# Editing a helical minibinder against a Lokiarchaeota SRPBCC protein

The surface covered by this 70-residue minibinder was the side of a helix and its neighboring loops on an SRPBCC family protein from Candidatus Lokiarchaeota. All structures and changes in binding described here were predicted by a computational model, and none was observed experimentally.

Target sequence: MQIKVRCIVPKLEKKIELNAPVEKIYGILNDFMILPRWNITVNGIEEEKPGTYQINSTVGDIVNVVIEDVPNERMTSRQENSPMLEIGYIFEPKGDSTVVTLWTEFELEDQRSVLEMAADLFLKSLKVYVNYLESGGVPEDYVKKFNKIRKA

Starting binder: NEEEDEDEEDARGRRRLRGMSLRQLRKILRKQFRQLFEQVREQSADGDDDEDANELKKELEEEMRELLED

The two are predicted to dock like this:
């Protein structure tokens, strides 16, 4: 008789409320190619083929493969070369606002603190970008505003 | 030789990401939090009083305070 070892896969989730409708929030997160524009933890991205992305991030140079995409409701990706096995979003409309849950299942429990910090930074980066857009900001100008040297 | 004794903290169950210790990676993430906070502060200084920007600024200040406790 084979003994099954019950494995507990570490999981975490973080939530944030964003001052924009769910369609706008989903549209931002579904446009993977603009991650480097707003997400301070992402330095670069390339699409290898539809739904498969090479992402250069603070926590690793990873391959992200979209495996489920339900518009305005949820998205799930599998990751390779990553501390995270899966990552996803759950979108909950709240009137003119949206609550986003970012969740991940990851490999090693001792990485929890770092991944929680990265997830918080991810969501806070998103909130800063959304607030910028809702105040009338031009999407392509966002990174320039962050990098400007203070002058007279 | 004694190389592994010098890295006892890394060997005591700490994991590495990108060839860095978890402590080094936390330092980078804290720096990125500061950069994001500075961006929010500059946006507030250039514009009108914005309740959403002030709320976000408070949230980031509290998060940075919590990170500094580590």
């Amino acid at each position: 008789m084979q003994i099954k070892v019950r494995c507990i896969v570490p999981k975490l989730e973080k939530k944030i409320e964003l001052n924009a409708p769910v369609e706008k929030i989903y549209g931002i997160l579904n446009d993977f190619m603009i991650l480097p524009r707003w997400n301070i933890t992402v330095n670069g991205i390339e699409e290898e083929k539809p739904g498969t992305y090479q992402i250069n991030s603070t926590v690793g140079d990873i391959v992200n493969v979209v495996i489920e995409d339900v518009p305005n409701e949820r998205m799930t990706s599998r990751q390779e070369n990553s501390p995270m096995l899966e990552i996803g979003y759950i979108f909950e409309p709240k009137g003119d606002s949206t609550v986003v849950t970012l969740w991940t299942e990851f490999e090693l429990e001792d990485q929890r603190s770092v991944l929680e910090m990265a997830a918080d930074l991810f969501l806070k980066s998103l909130k800063v970008y959304v607030n910028y857009l809702e105040s009338g900001g031009v999407p392509e100008d966002y990174v320039k505003k962050f990098n400007k040297i203070r002058k007279a | 030789n004694e190389e592994e004794d010098e890295d006892e903290e890394d060997a005591r169950g700490r994991r590495r990401l990108r060839g860095m210790s978890l402590r080094q990676l936390r330092k980078i993430l804290r720096k990125q939090f500061r950069q994001l906070f500075e961006q929010v502060r500059e946006q507030s200084a250039d514009g009108d009083d914005d309740e959403d920007a002030n709320e976000l600024k408070k949230e980031l200040e509290e998060e940075m305070r919590e990170l500094l406790e580590d």

The binder's second helix lay across the target's Val114, Met117, Leu121 and Val128, with its first and third helices touching the flanks. Every edit was made in the binder, and each variant was compared with the incumbent, the best design up to that point.

## Histidine in place of Gln32, threonine in place of Gln39

This variant ranked better and became the incumbent. His32, in the second helix, gave up glutamine's hydrogen bond to the backbone of target Ile40, but kept the one to Thr58 and added packing against Thr41. A ring that can both pack and hydrogen-bond plausibly suited this partly polar patch. Thr39 traded contacts with target Tyr142 and Phe146 for Val128 and a hydrogen bond to the Lys144 backbone. Either edit could have supplied the gain.

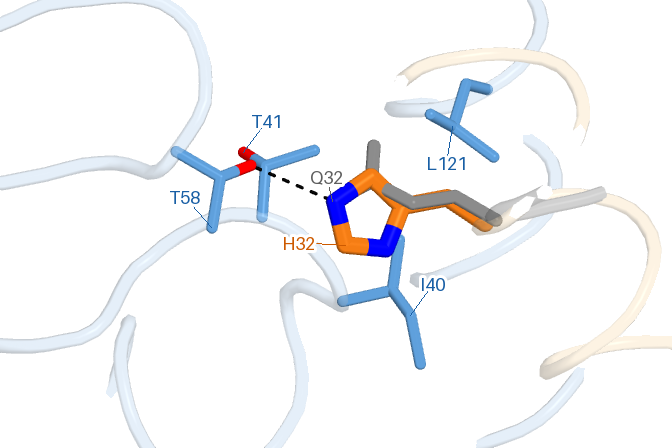
Histidine in place of Gln32 beside target Ile40, Thr41, Thr58 and Leu121, with the old side chain gray, the new one orange and target residues blue. Dashes in these pictures mark polar contacts in a single prediction; the description keeps to bonds found in a majority of the models.

## Glutamine in place of Leu17, glutamate in place of Met20

The calculation strongly disfavored this pair, and the binder could not be placed reliably. Leu17 in the first helix and Met20 in the following loop had both rested on target Val59, with Leu17 also reaching Pro83. Polar replacements probably covered that nonpolar patch poorly.

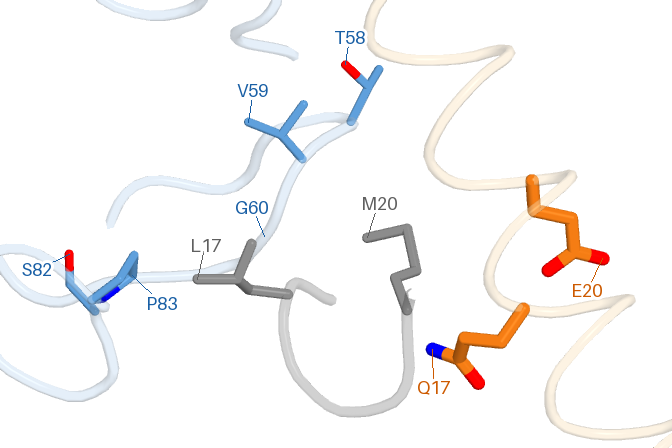
Glutamine in place of Leu17 and glutamate in place of Met20, overlaid on the incumbent's pose near target Val59 and Pro83.

## Alanine in place of Leu22, leucine in place of Glu59

The variant ranked far worse, with no dependable docking position. Alanine was probably too short to preserve Leu22's packing on target Val114, while the third-helix edit removed a negative charge beside target Lys124.

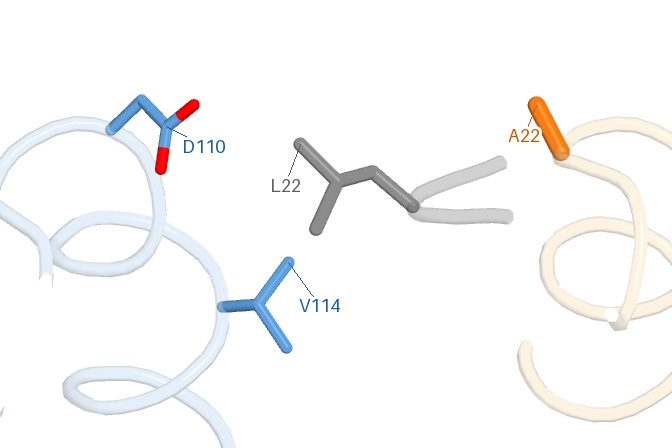
Alanine in place of Leu22, overlaid on the incumbent's pose near target Asp110 and Val114.

## Valine in place of Leu29, aspartate in place of Gln43

These edits ranked far worse, and the binder shifted. Leu29, midway along the second helix, had packed against target Met117 and Ala118; the shorter valine reached only Met117. Gln43 had merely grazed the target, and aspartate made no lasting contact, so lost reach at position 29 seemed the likelier cause.

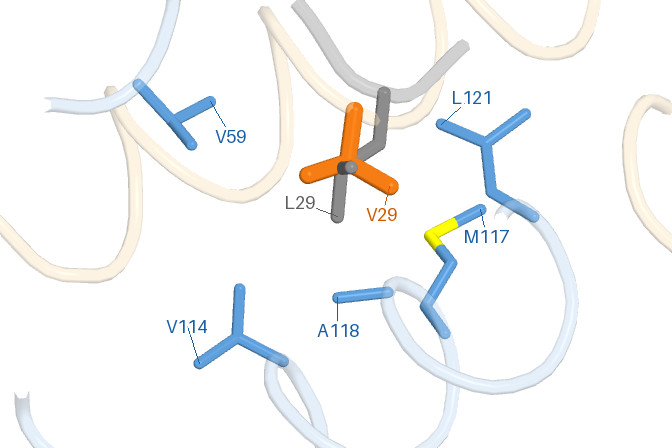
Valine in place of Leu29, with target Val114, Met117, Ala118 and Leu121.

## Glutamine in place of Arg16, valine in place of Leu36

This combination was heavily disfavored and left the binder's placement uncertain. Arg16 had only brushed the target, whereas Leu36 nestled among target Ile40, Leu121, Lys124, Ser125 and Val128. Valine, shorter and less comfortable in a helix, may have underfilled that pocket.

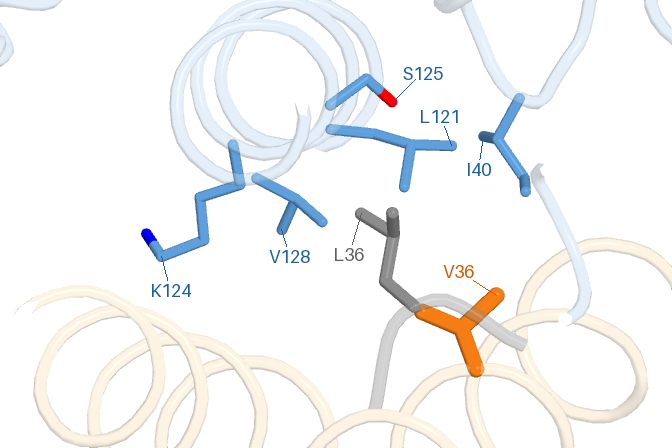
Valine in place of Leu36, overlaid on the incumbent's pose among target Ile40, Leu121 and Val128.

## Asparagine in place of Leu17, valine in place of Leu36

Again the ranking was far worse, with no convincing pose. The pair shortened the side chain in the same pocket and made the contact with target Val59 and Pro83 polar. Each position had now been implicated twice, though never alone.

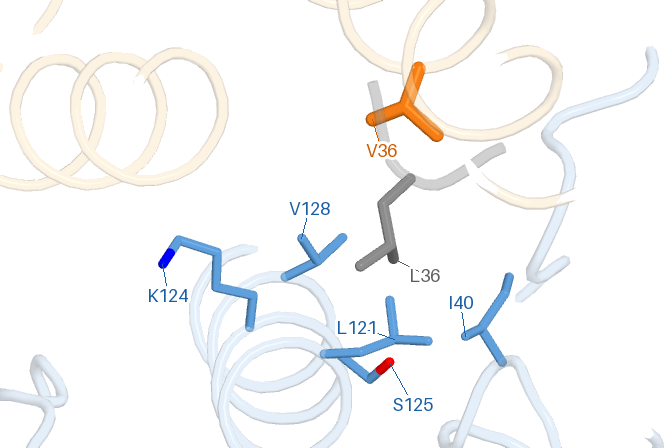
Valine in place of Leu36, overlaid on the incumbent's pose near target Leu121, Lys124 and Ser125.

## Serine in place of Ile28, threonine in place of Asp52

The calculation disfavored this variant, whose pose moved. Ile28 had packed on target Val59, but the small, polar serine only skimmed Thr58. In the third helix, Thr52 exchanged aspartate's hydrogen bond with target Asn19 for packing on Asn131. A regained salt bridge from binder Arg18 to target Asp61 evidently did not compensate.

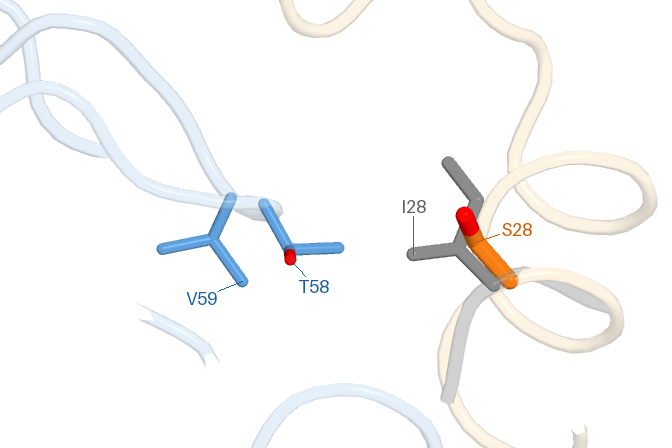
Serine in place of Ile28 beside target Thr58 and Val59.

## Alanine in place of Leu29, aspartate in place of Glu66

This pair ranked far worse and yielded no trustworthy complex. Both original side chains had touched target Met117, and both were shortened. A lone methyl group at position 29 probably left a gap over target Ala118.

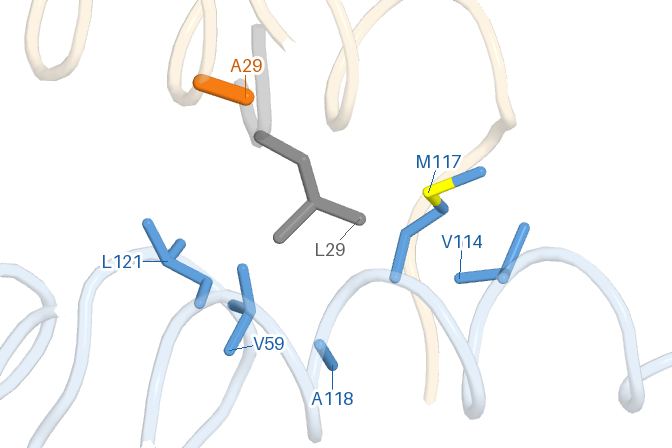
Alanine in place of Leu29, overlaid on the incumbent's pose near target Met117 and Ala118.

## Asparagine in place of Arg26, isoleucine in place of Leu29

The variant was strongly disfavored, and its docking was unresolved. Arg26 had hydrogen-bonded to target Ser113 and packed on Val114, a long reach for asparagine. Isoleucine matches leucine in size but branches next to the backbone, so shape may also have mattered.

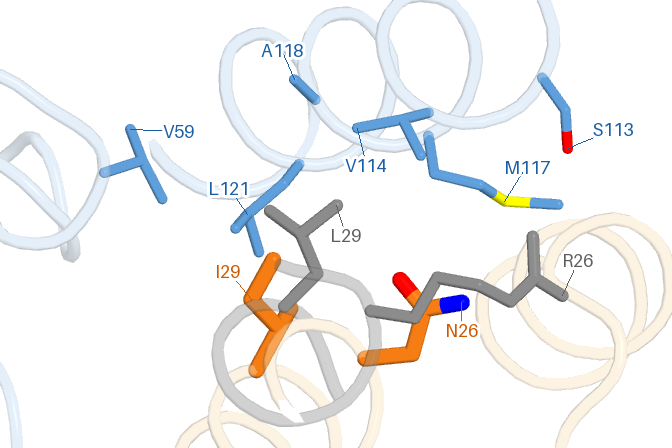
Asparagine in place of Arg26 and isoleucine in place of Leu29, overlaid on the incumbent's pose near target Ser113, Val114 and Met117.

## Phenylalanine in place of Glu42, tyrosine in place of Leu60

The two aromatics ranked worse. Phe42, late in the second helix, still packed on target Phe146 but lost glutamate's salt bridge to Arg150. Tyr60 lay against target Lys124 as leucine had. The added bulk found no new partners.

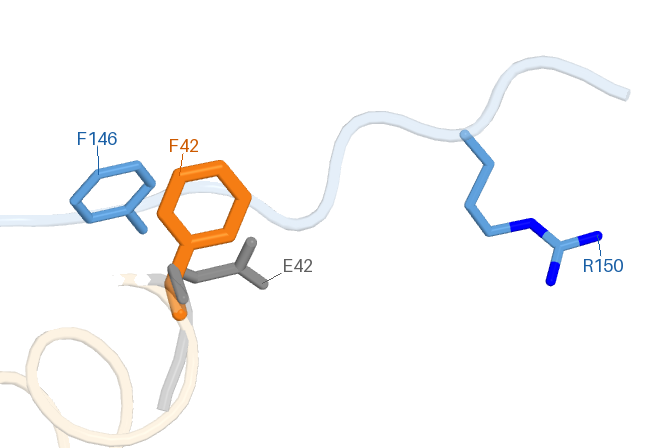
Phenylalanine in place of Glu42, with target Phe146 and Arg150.

## Asparagine in place of Ile28, leucine in place of His32

This variant ranked far worse. Like serine before it, Asn28 lost the packing on target Val59. Leu32 still touched target Ile40 and Thr58, but surrendered the Thr58 hydrogen bond and the contacts with Thr41 and Leu121. The polar and nonpolar groups seemed better matched to the target in their previous places.

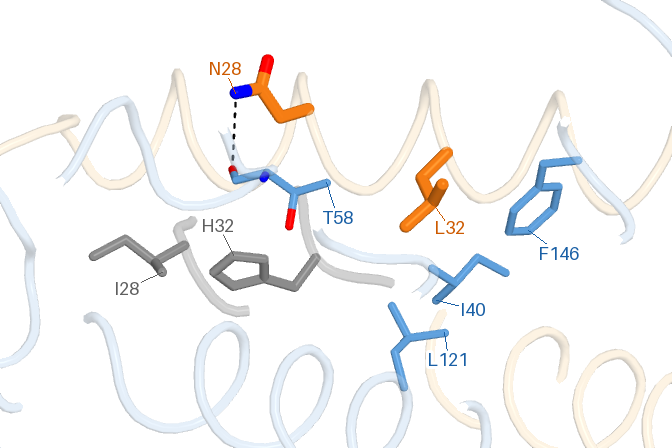
Asparagine in place of Ile28 and leucine in place of His32 near target Ile40, Thr58 and Leu121, with the incumbent overlaid on the variant's pose.

## Glutamate in place of Gln35, methionine in place of Asp70

The calculation favored this pair, which became the incumbent. Glu35, in the second helix, retained glutamine's packing on target Ile40 and Lys145 and added a salt bridge to that lysine. The terminal residue had no stable contact before or after. The new charge pair was the likelier explanation, although it was not tested separately.

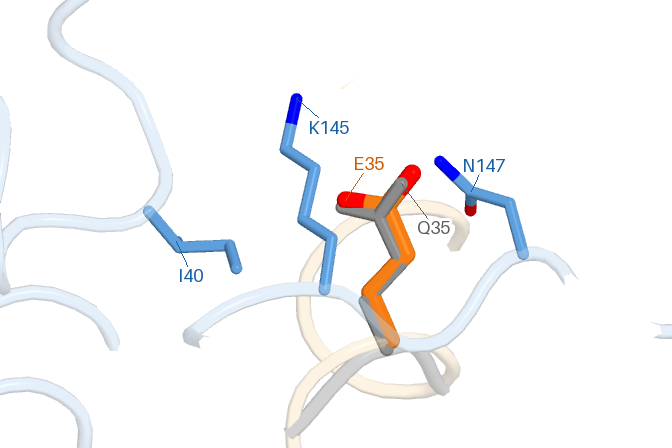
Glutamate in place of Gln35 beside target Ile40, Lys145 and Asn147.

## Lysine in place of Arg30, valine in place of Leu67

These conservative edits ranked worse. Arg30 had made no persistent contact, and lysine only grazed target Met117. Val67, near the end of the third helix, still touched that methionine, but binder Phe33 and Glu63 lost it, suggesting looser packing around it.

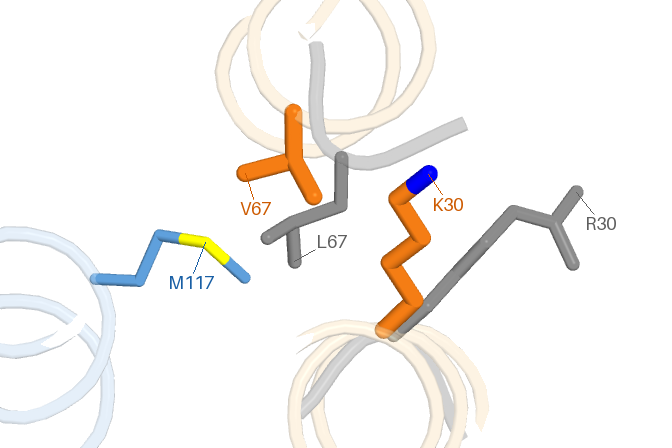
Lysine in place of Arg30 and valine in place of Leu67 around target Met117.

## Phenylalanine in place of Leu29, phenylalanine in place of Ala53

The result ranked far worse, with no credible pose. One ring replaced the leucine over target Met117 and Ala118; the other replaced a third-helix alanine that had no regular target contact. The contacts could not show which was responsible.

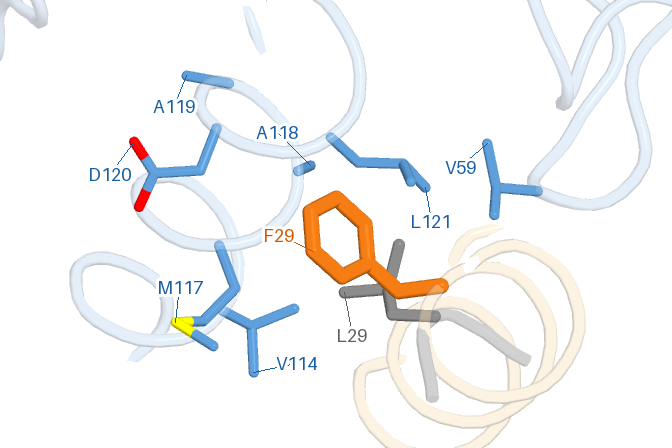
Phenylalanine in place of Leu29, overlaid on the incumbent's pose near target Met117, Ala118 and Leu121.

## Threonine in place of Leu29, histidine in place of Glu59

The calculation strongly disfavored these edits and settled on no reliable placement. Threonine brought a short, branched, polar side chain to the nonpolar site at target Met117 and Ala118. Histidine removed the acid beside target Lys124, and either change could have hurt.

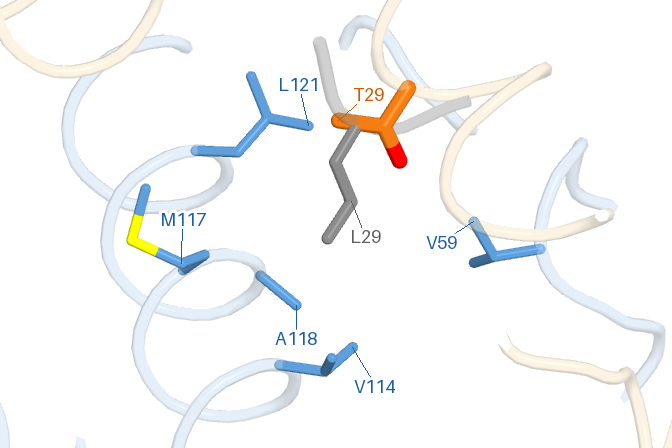
Threonine in place of Leu29, overlaid on the incumbent's pose near target Val114, Met117 and Ala118.

## Phenylalanine in place of Leu29, aspartate in place of Glu63

This variant ranked about the same, so the incumbent stayed. Phe29 kept leucine's contacts and extended to target Val59, Val114 and Leu121, while binder Leu36 lost Leu121 and Val128. Asp63 preserved the salt bridge to target Lys124 but gave up packing on Met117 and Asp120. Since the ring could fit here, suspicion for the earlier collapse fell on Phe53, which may have disturbed the binder's own fold.

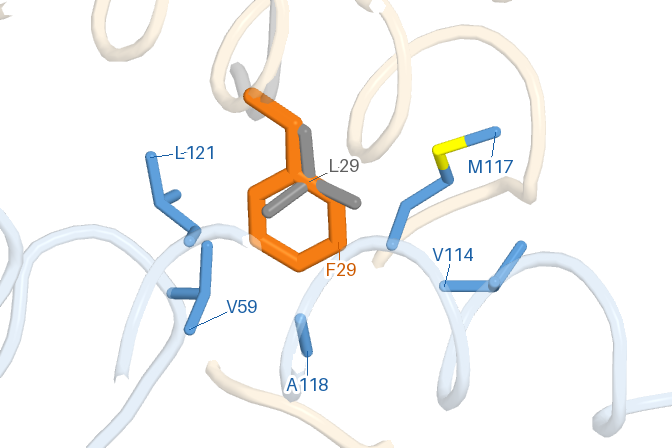
Phenylalanine in place of Leu29 among target Val59, Val114, Met117, Ala118 and Leu121.

## Threonine in place of Leu25, tryptophan in place of Phe33

This second-helix pair was disfavored. Thr25 still touched target Val59 and Val114, though with less nonpolar surface to offer. Trp33 kept target Asp120 and Leu121 but exchanged Met117 for Lys124. Binder Glu35, Leu36 and Leu56 also lost contacts, perhaps displaced by the larger ring.

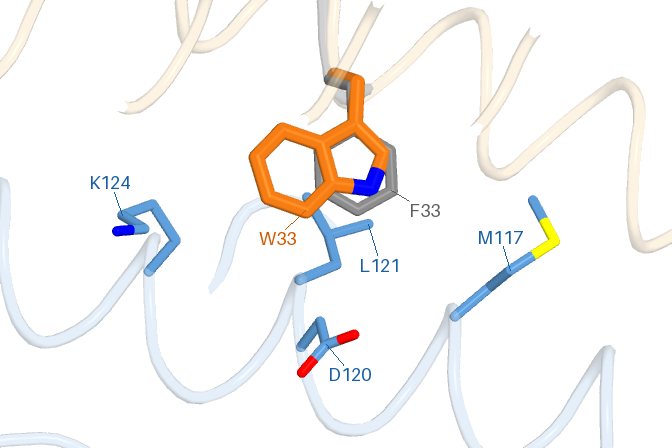
Tryptophan in place of Phe33, with target Met117, Asp120, Leu121 and Lys124.

## Glycine in place of Leu25, aspartate in place of Ile28

The variant ranked far worse and could not be docked convincingly. Both original residues had covered target Val59, and Leu25 also reached Val114. Glycine removed a side chain and probably weakened the helix, while aspartate put a charge at a nonpolar contact.

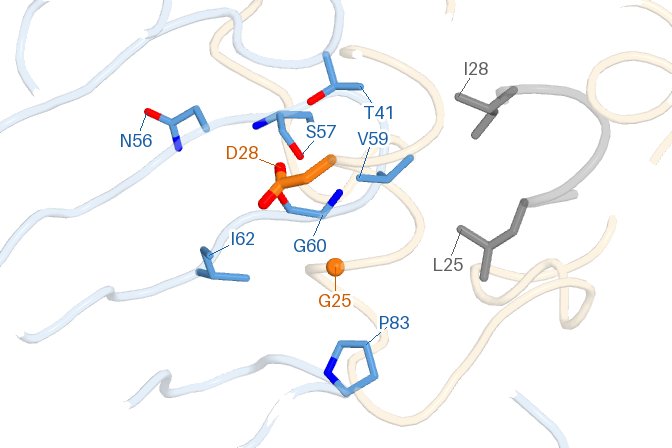
Glycine in place of Leu25 and aspartate in place of Ile28, overlaid on the incumbent's pose near target Val59 and Gly60.

## Phenylalanine in place of Leu29, glutamate in place of Asp52

The ranking was essentially unchanged, and neither edit was kept. Glu52 maintained the hydrogen bond to target Asn19. Phe29 again spread onto target Val59, Val114 and Leu121, and binder Leu36 again lost Leu121 and Val128. The ring appeared to redistribute packing without improving it.

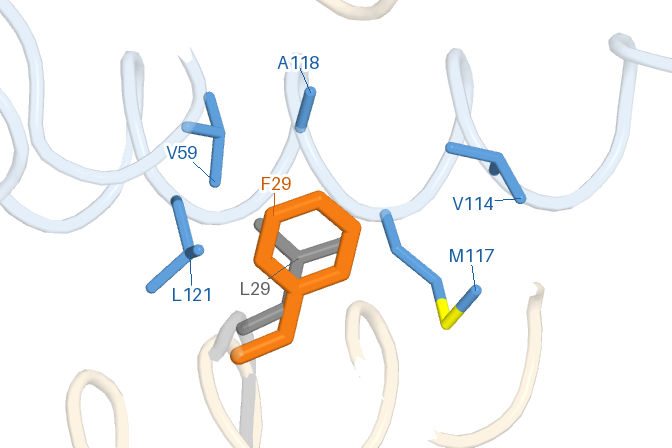
Phenylalanine in place of Leu29, with target Val59, Val114, Met117, Ala118 and Leu121.

## The final design and what the target wants

The best design carried His32, Glu35, Thr39 and Met70. It ranked far better than the starting binder, and its interface was predicted with confidence.

Final binder: NEEEDEDEEDARGRRRLRGMSLRQLRKILRKHFRELFETVREQSADGDDDEDANELKKELEEEMRELLEM

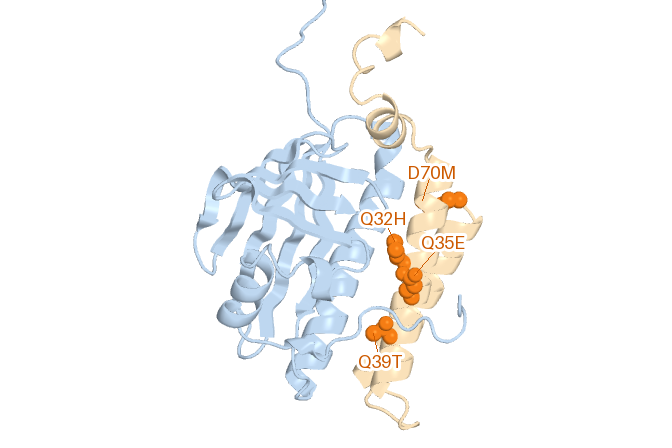
The final complex, with the target pale blue, the binder pale orange and side chains that differ from the start as orange spheres.

Because edits came in pairs, preferences at single positions remained inferences. The predictions favored a nonpolar face on the second helix: binder Leu22, Leu25 and Ile28 over target Val114 and Val59, Leu29 over Met117 and Ala118, Phe33 against Leu121, and Leu36 in the pocket between Ile40 and Val128. Position 29 accepted leucine or phenylalanine, which both have reach and branch away from the backbone. Binder Leu17, Met20 and Leu67 supplied nonpolar cover at the flanks.

Around this core, the predictions favored matched polar groups: binder His32 at target Thr58, Thr39 at the Lys144 backbone, Glu35 at Lys145, an acid at position 52 for Asn19, and acids at 59 and 63 beside Lys124. They argued against shortening the core leucines, putting polar groups over target Val59, and adding aromatic bulk at binder positions 33, 42, 53 or 60.